Mutating a nanobody against a pentapeptide repeat protein

The target is a pentapeptide repeat-containing protein from Corynebacterium variabile, possibly a single domain of it.

Target sequence: MTIRTHHAGAPFVGLDLSGADFTTVDLRPFADTSDLPSGDRLIRADFTSTRLHKARFIGVRAPRAIFDQADLTDADCTGADFTQTYAPAAKFTRADLTDADFTGADLTGADFTDATVTGADFTDAYLAGATGLDRT

Starting nanobody (VHH), numbered sequentially along the chain: QVQLQESGGGLVQAGGSLRLSCAASGSISSINEMGWYRQAPGKQRELVAVILRRSTDYADSVKGRFTISRDNAKNTVYLQMDSLRPEDTAVYYCNAADLRGGVKYYWGQGTQVTVSS

Folding the sequences together gives this model.
């Protein structure tokens, strides 16, 4: 499945992209100055409510991407850049998050049950209501 | 419907400081993220600093010199700009985002910052 940069709006919202391959894809936000004047001039990856079972996010560059209620169950997110993502209620159940960078992310109510978090960085992440990280 | 009002721009000598303010009003309870962008003549608008909850991030070109902060009681975001350089000359835009259920952006009208050598 070919993955391209987003247009204004929400190109992935609610889609089933299970098994999609985002390995090393650059999903960083960019300004779209080629369109008509509008109130929204920033394009960023939006996976709101997207089904991403077994998707591959290996080394993805997704700072400030939106994963609100996204389902990454069984996904491979090894080395992913998820810095400052907005990911409330996202499911990372059984995901491989080895060396993933969640610095500054909003992970309110996110589910990390049985996820592999070796080397993952949660510095300054907002983890209220998150489960699966309180393992003691 | 969110309105953003910037203030604090102006002319300053290289090495000097400015503090930008952006007050948000209207339906602000839905705003998750606030930030500052800038656009120099002939260039694309670029991120300067962003704050999500209390977490901050910066463009590499301003790290260590600029500081974003937010006063939730006043619904105001600030950009403290120190050690200013002529390359920082731009129109600075306040940005607010509602990230729920698809993104919505709100922009201020911009405030000019001019750094003379």
């Amino acid at each position: 499945m070919t993955i391209r940069t987003h247009h204004a709006g929400a190109p992935f919202v609610g889609l089933d992209l299970s098994g999609a391959d985002f390995t090393t894809v650059d999903l960083r936000p960019f300004a779209d100055t080629s369109d008509l004047p509008s109130g929204d001039r920033l394009i960023r990856a939006d996976f709101t409510s997207t089904r991403l079972h077994k998707a591959r996010f290996i080394g993805v560059r997704a700072p400030r991407a939106i994963f609100d209620q996204a389902d990454l169950t069984d996904a491979d997110c090894t080395g992913a850049d998820f810095t400052q993502t907005y990911a409330p209620a996202a499911k990372f159940t059984r995901a491989d998050l080895t060396d993933a960078d969640f610095t500054g992310a909003d992970l309110t109510g996110a589910d990390f049950t049985d996820a592999t978090v070796t080397g993952a960085d949660f510095t300054d992440a907002y983890l209220a209501g998150a489960t699966g990280l309180d393992r003691t | 419907q969110v309105q953003l009002q910037e203030s604090g721009g102006g002319l300053v000598q290289a090495g000097g400081s400015l503090r930008l303010s952006c007050a948000a009003s209207g339906s602000i309870s839905s705003i998750n993220e606030m930030g500052w962008y800038r656009q120099a003549p002939g260039k694309q608008r670029e991120l300067v600093a962003v704050i999500l909850r209390r977490s901050t991030d910066y463009a590499d070109s301003v790290k260590g010199r600029f500081t974003i902060s937010r006063d939730n009681a006043k619904n105001t975001v600030y950009l403290q700009m120190d050690s200013l350089r002529p390359e920082d000359t731009a129109v600075y835009y306040c940005n607010a985002a509602d990230l729920r259920g698809g993104v919505k952006y709100y922009w201020g009208q911009g405030t000019q910052v001019t750094v003379s050598s």

All structures and binding outcomes here are computed, and none is measured.

The first mutant is L99D, in CDR3 of the nanobody, and its computed binding goes down sharply from the starting design. The leucine packs against the target's Y86, whereas the aspartate mutant cannot be placed on the target with confidence. A carboxylate is costly to strip of water and offers little nonpolar surface to an aromatic ring, so the loss probably reflects a need for the fit that leucine provides. The starting design is kept as the current lead.

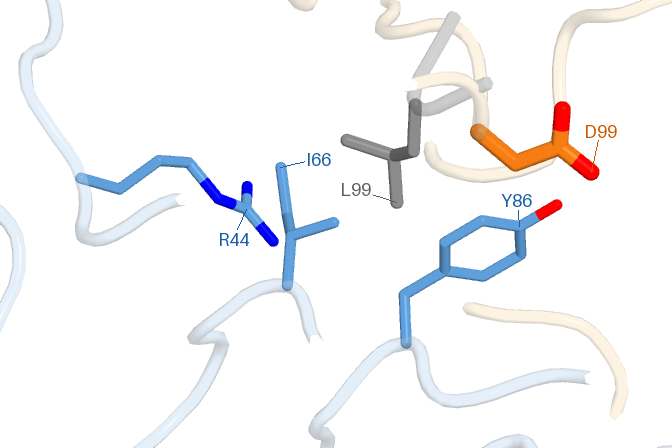
L99D beside target R44, I66 and Y86, with the old side chain in gray, the new one in orange and the target's residues in blue. Dashes in these pictures mark polar contacts in a single prediction; only those that persist from model to model count as bonds in the text.

With L52D, in CDR2, predicted affinity decreases. In the current lead, L52 rests against target Q84 and D106. The mutant has no reliable pose, but a likely explanation is that aspartate gives up this packing and brings a negative charge close to that of target D106. Leucine stays.

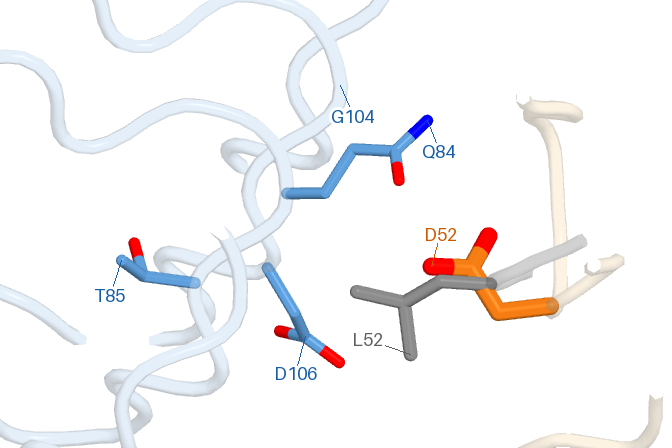
L52D with target Q84, T85, G104 and D106.

The CDR3 double mutant L99I/V103A is expected to be a much weaker binder. The original L99 lies on target Y86 and V103 on target I66, and after the mutations the binding arrangement is uncertain. Both new residues are still hydrophobic, but isoleucine branches closer to the backbone than leucine, and alanine has less reach than valine. Shape or size may therefore matter here, although the two effects cannot be separated. Neither mutation is kept.

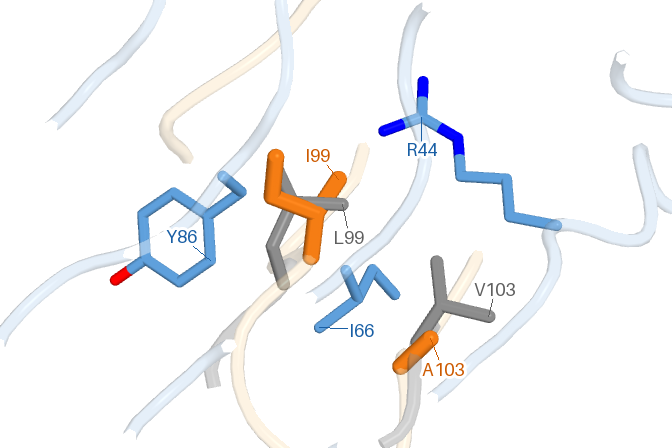
L99I/V103A with target R44, I66 and Y86.

R53Y, in CDR2, makes predicted binding far weaker. The arginine forms a salt bridge with target D106, hydrogen bonds to target T108 and packs against target D106 and Y126. No dependable complex emerges with tyrosine. Its ring could in principle lie against another aromatic residue, but it cannot form the salt bridge, which suggests that the positive charge is an important part of what R53 supplies. The current lead is unchanged.

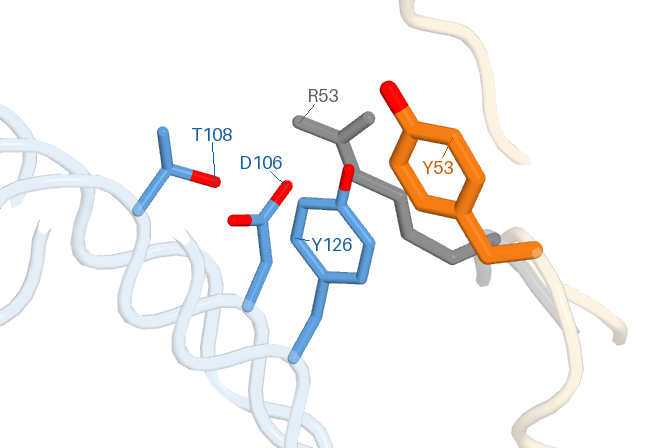
R53Y with target D106, T108 and Y126.

For T56H/R100Y/Y105Q, computed binding again falls steeply. In the current lead, T56 of CDR2 only grazes target Q84, and R100 of CDR3 makes marginal contact with target D68 and Y86. The nanobody's Y105, also in CDR3, is more engaged, packing on target L42 and R44 and hydrogen bonding to the latter. Glutamine may be a poor substitute in those contacts, but the mutant's pose is unresolved and the two new rings could also be responsible. All three mutations are dropped.

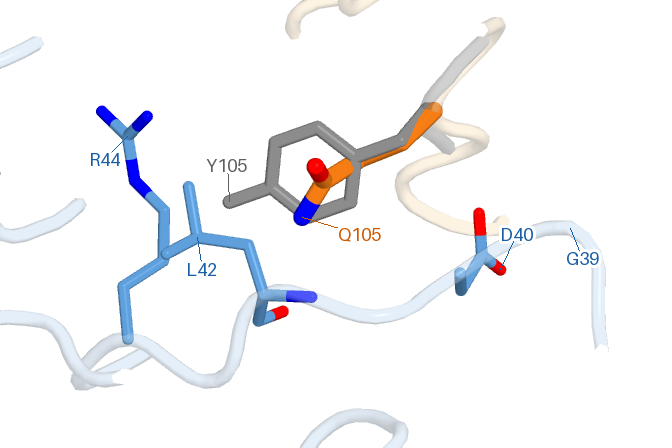
Y105Q with target G39, D40, L42 and R44.

L52V/D57R/G101F gives a large decrease in predicted affinity. Before mutation, L52 packs on target Q84 and D106, D57 in CDR2 brushes target Q84, and G101 in CDR3 skims target T48 and D68. The mutant does not settle into a trustworthy pose. Valine may be too short to fill leucine's place, arginine reverses a charge, and phenylalanine adds bulk where the loop has no side chain at all. Any of these could contribute, and none is carried forward.

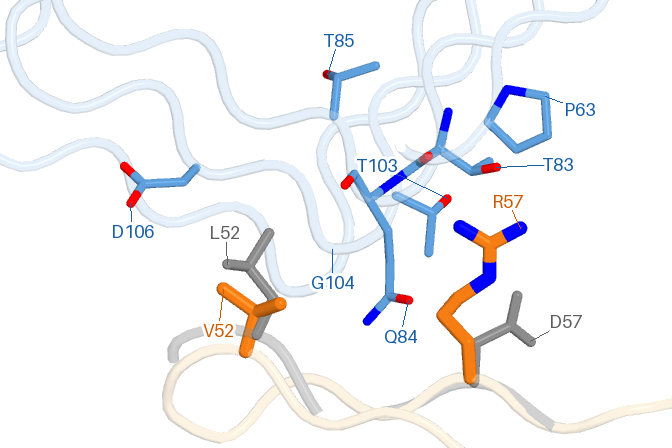
L52V and D57R with the surrounding target residues, including Q84, T85, G104 and D106.

N32D/G102N/Y105G is expected to bind far more weakly than the current lead. The nanobody's N32, in CDR1, packs against target Y86, while G102 in CDR3 makes only light contact with target D46 and T48. Glycine at 105 removes the whole side chain that engages target L42 and R44. That is a plausible cost, but with no credible pose it cannot be distinguished from the new charge at 32 or the stiffer backbone at 102. The starting design remains the current lead.

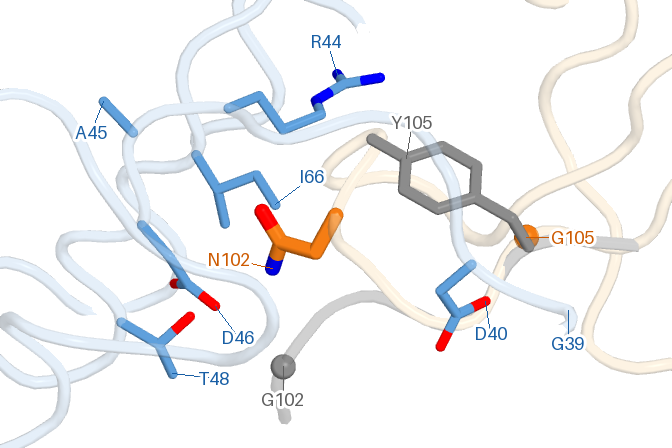
Y105G and G102N with nearby target residues, including D40, R44, D46 and T48.

The single mutation L99M sends computed binding down by a wide margin. Leucine's packing on target Y86 gives way to an uncertain pose, even though methionine is hydrophobic and similar in size. Because this mutation is made alone, it shows that nonpolar character is not enough in these predictions. The inference, consistent with the aspartate and isoleucine mutants, is that the position depends on leucine's particular branched shape. L99 is retained.

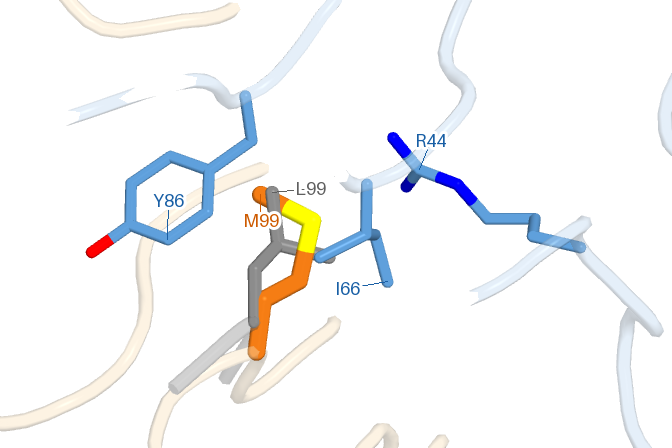
L99M with target R44, I66 and Y86.

With D57T/R100S/Y105D, predicted affinity increases. In CDR2, T57 hydrogen bonds to target Q84, which aspartate scarcely reached. In CDR3, S100 hydrogen bonds to target Y86 in place of the arginine's glancing contacts. The new D105 still packs on target L42 and exchanges the tyrosine's packing and hydrogen bond with target R44 for a salt bridge. Elsewhere, the nanobody's framework R45 gains a salt bridge with target D40.

Small hydroxyl side chains seem well matched to the polar groups of target Q84 and Y86, and an acid complements target R44. The tyrosine ring at 105 is evidently dispensable in this combination. The gain belongs to the three mutations together, and this mutant becomes the current lead.

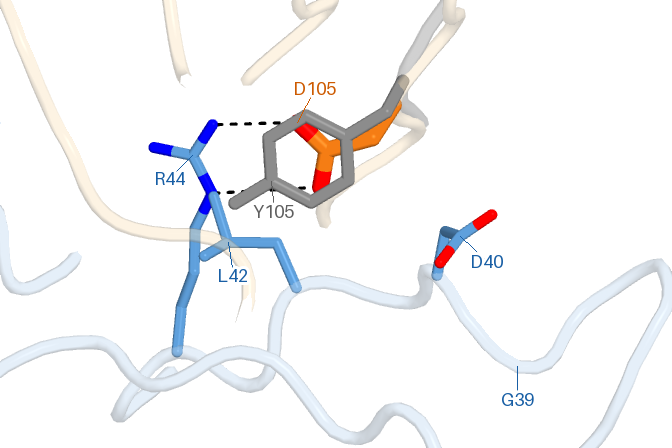
Y105D with target G39, D40, L42 and R44.

L99N/G101Q/D105Q, all in CDR3, makes predicted binding much weaker than that of the new lead. There, L99 packs on target I66 and Y86, the backbone of G101 hydrogen bonds to target D68, and D105 contacts target L42 and pairs with target R44. The mutant's placement is unreliable. It makes the leucine position polar, restricts a flexible glycine and neutralizes the acid of a salt bridge, so there are several reasonable causes and no way to choose among them. The mutations are discarded.

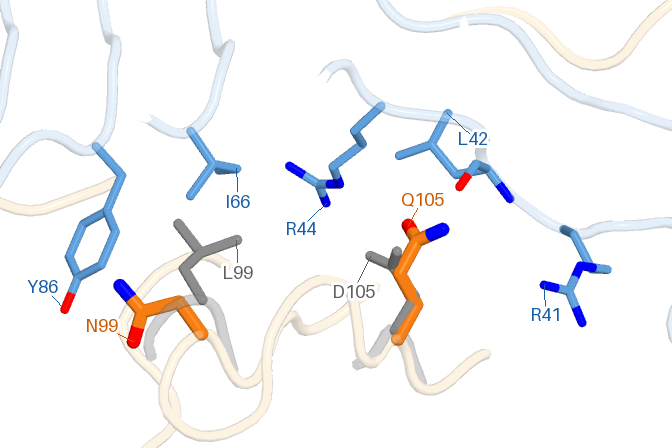
L99N and D105Q with target R41, L42, R44, I66 and Y86.

The CDR2 mutant V50K/R53L is expected to be a far weaker binder. In the current lead, V50 packs against target R64, and R53 has its salt bridge to target D106 and its contacts with target T108 and Y126. No convincing pose is found for the mutant. Lysine would put a positive charge beside a target arginine, while leucine, like tyrosine earlier, cannot pair with target D106. Both explanations fit, and the lead keeps V50 and R53.

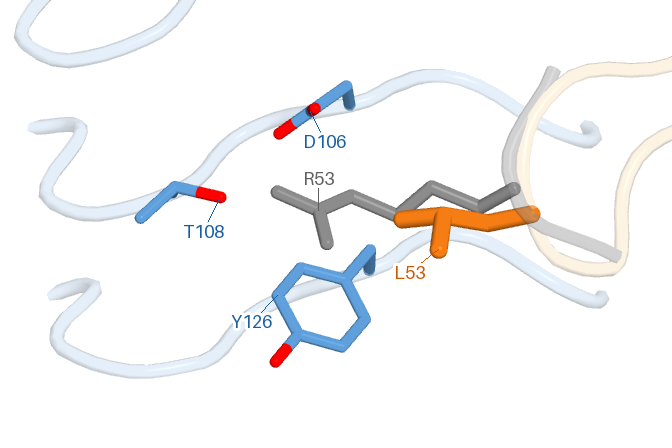
R53L with target D106, T108 and Y126.

Computed binding goes down for N32T/T56R, although the mutated positions keep similar contacts. Threonine at 32 packs on target Y86 as asparagine does, and arginine at 56 is as peripheral to target Q84 as threonine is. The differences appear in CDR3, where S100 loses its hydrogen bond to target Y86 and D105 no longer packs on target L42. A small shift in how the nanobody sits could account for this, but the contacts do not show which mutation causes it. Neither is adopted.

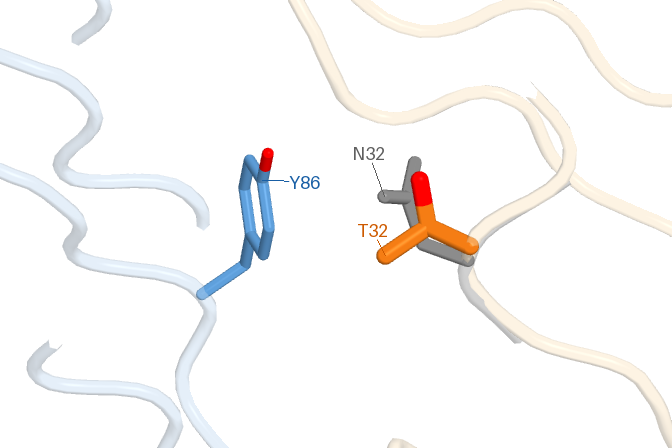
N32T with target Y86.

For L52F/D98R, predicted binding is stronger. In the current lead, L52 packs only on target Q84, whereas F52 spreads across target Q84, T85, Y86, A105 and D106. Position 98, in CDR3, has no persistent target contact as either aspartate or arginine. Nearby, the nanobody's L99 gains packing on target R44, and S100 on target Y86. Some contacts are lost: the salt bridge from nanobody R45 to target D40, the hydrogen bond from R53 to target T108, and the packing of S55 on target G104.

The broad phenyl ring probably covers this patch better than leucine, which agrees with the poorer results for mutants carrying the smaller aspartate or valine. Still, F52 is not tested alone, and R98 could act through loop shape or overall charge. Both mutations pass into the current lead.

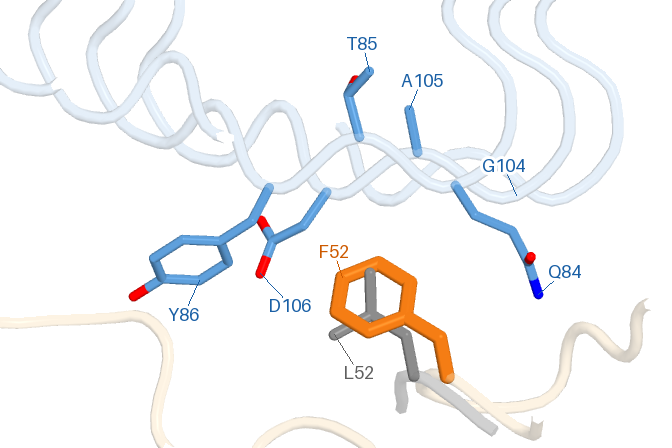
L52F with target Q84, T85, Y86, G104, A105 and D106.

T57D restores the starting residue in CDR2, and predicted affinity decreases. Threonine's hydrogen bond to target Q84 disappears, leaving aspartate in only faint contact with that residue. This mutation isolates one part of the earlier triple mutant and suggests that a neutral hydroxyl serves here better than a carboxylate. Threonine stays in the current lead.

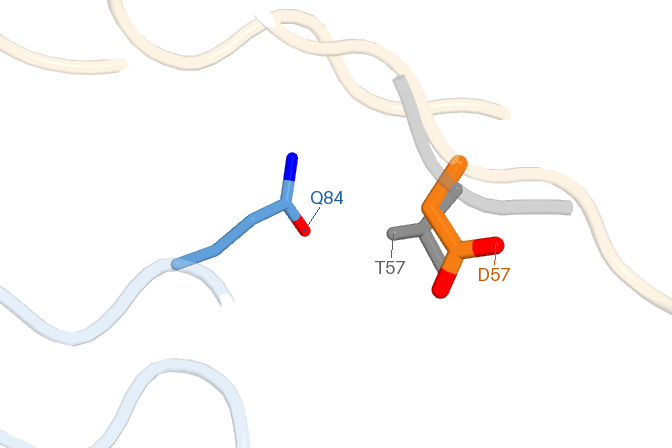
T57D with target Q84.

With T57S, computed binding goes up. Serine makes a hydrogen bond to target Q84 just as threonine does, so the contacts do not explain the gain. Losing the methyl group may let the hydroxyl orient more easily, but that is conjecture. This mutant becomes the current lead.

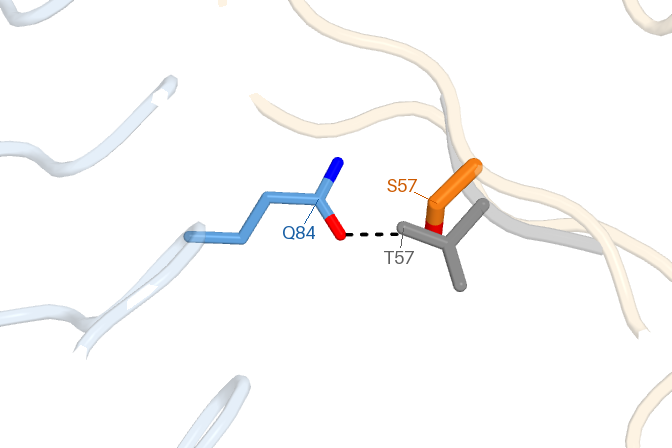
T57S with target Q84.

The best design overall is this last mutant, which differs from the start by L52F/D57S/D98R/R100S/Y105D. It is expected to be a much stronger binder than the starting nanobody, and its interface is predicted with confidence.

Final sequence: QVQLQESGGGLVQAGGSLRLSCAASGSISSINEMGWYRQAPGKQRELVAVIFRRSTSYADSVKGRFTISRDNAKNTVYLQMDSLRPEDTAVYYCNAARLSGGVKDYWGQGTQVTVSS

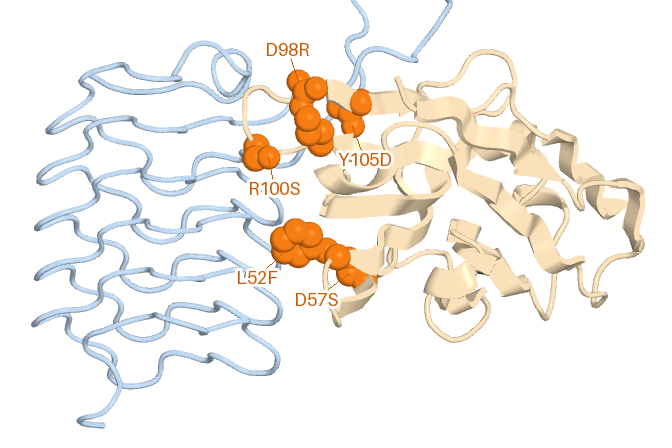
The whole final complex, with the target in pale blue, the nanobody in pale orange and the side chains that differ from the start as orange spheres.

The predictions favor a binder that combines closely fitted nonpolar side chains with complementary charges on this target's loops. In CDR3, they favor leucine at 99, against target R44, I66 and Y86, with V103 alongside on target R44, D46 and I66. A small serine at 100 lies on target Y86, and an acid at 105 pairs with target R44 while touching target L42, though those two mutations are only tested as part of a group. In CDR2, they favor a broad aromatic side chain at 52 over target Q84 to Y86, A105 and D106, and arginine at 53 for target D106 and Y126. Position 57 does best with a small hydroxyl, preferably serine, which joins S55 in hydrogen bonding to target Q84.

Other contacts are present in the final model but never mutated. The nanobody's E33 forms salt bridges with target R44 and R64, and its framework Y37 and L47 also meet target R64. Framework Q44, R45 and W107 reach target T33, S38 and D40.

The predictions argue most clearly against replacing L99, even with methionine, against losing the arginine at 53, and against aspartate at 52 or 57. Shrinking V103, putting lysine at 50, enlarging G101 or G102, and using glutamine or glycine at 105 also accompany weaker predicted binding, but only alongside other mutations, so those cautions are less certain.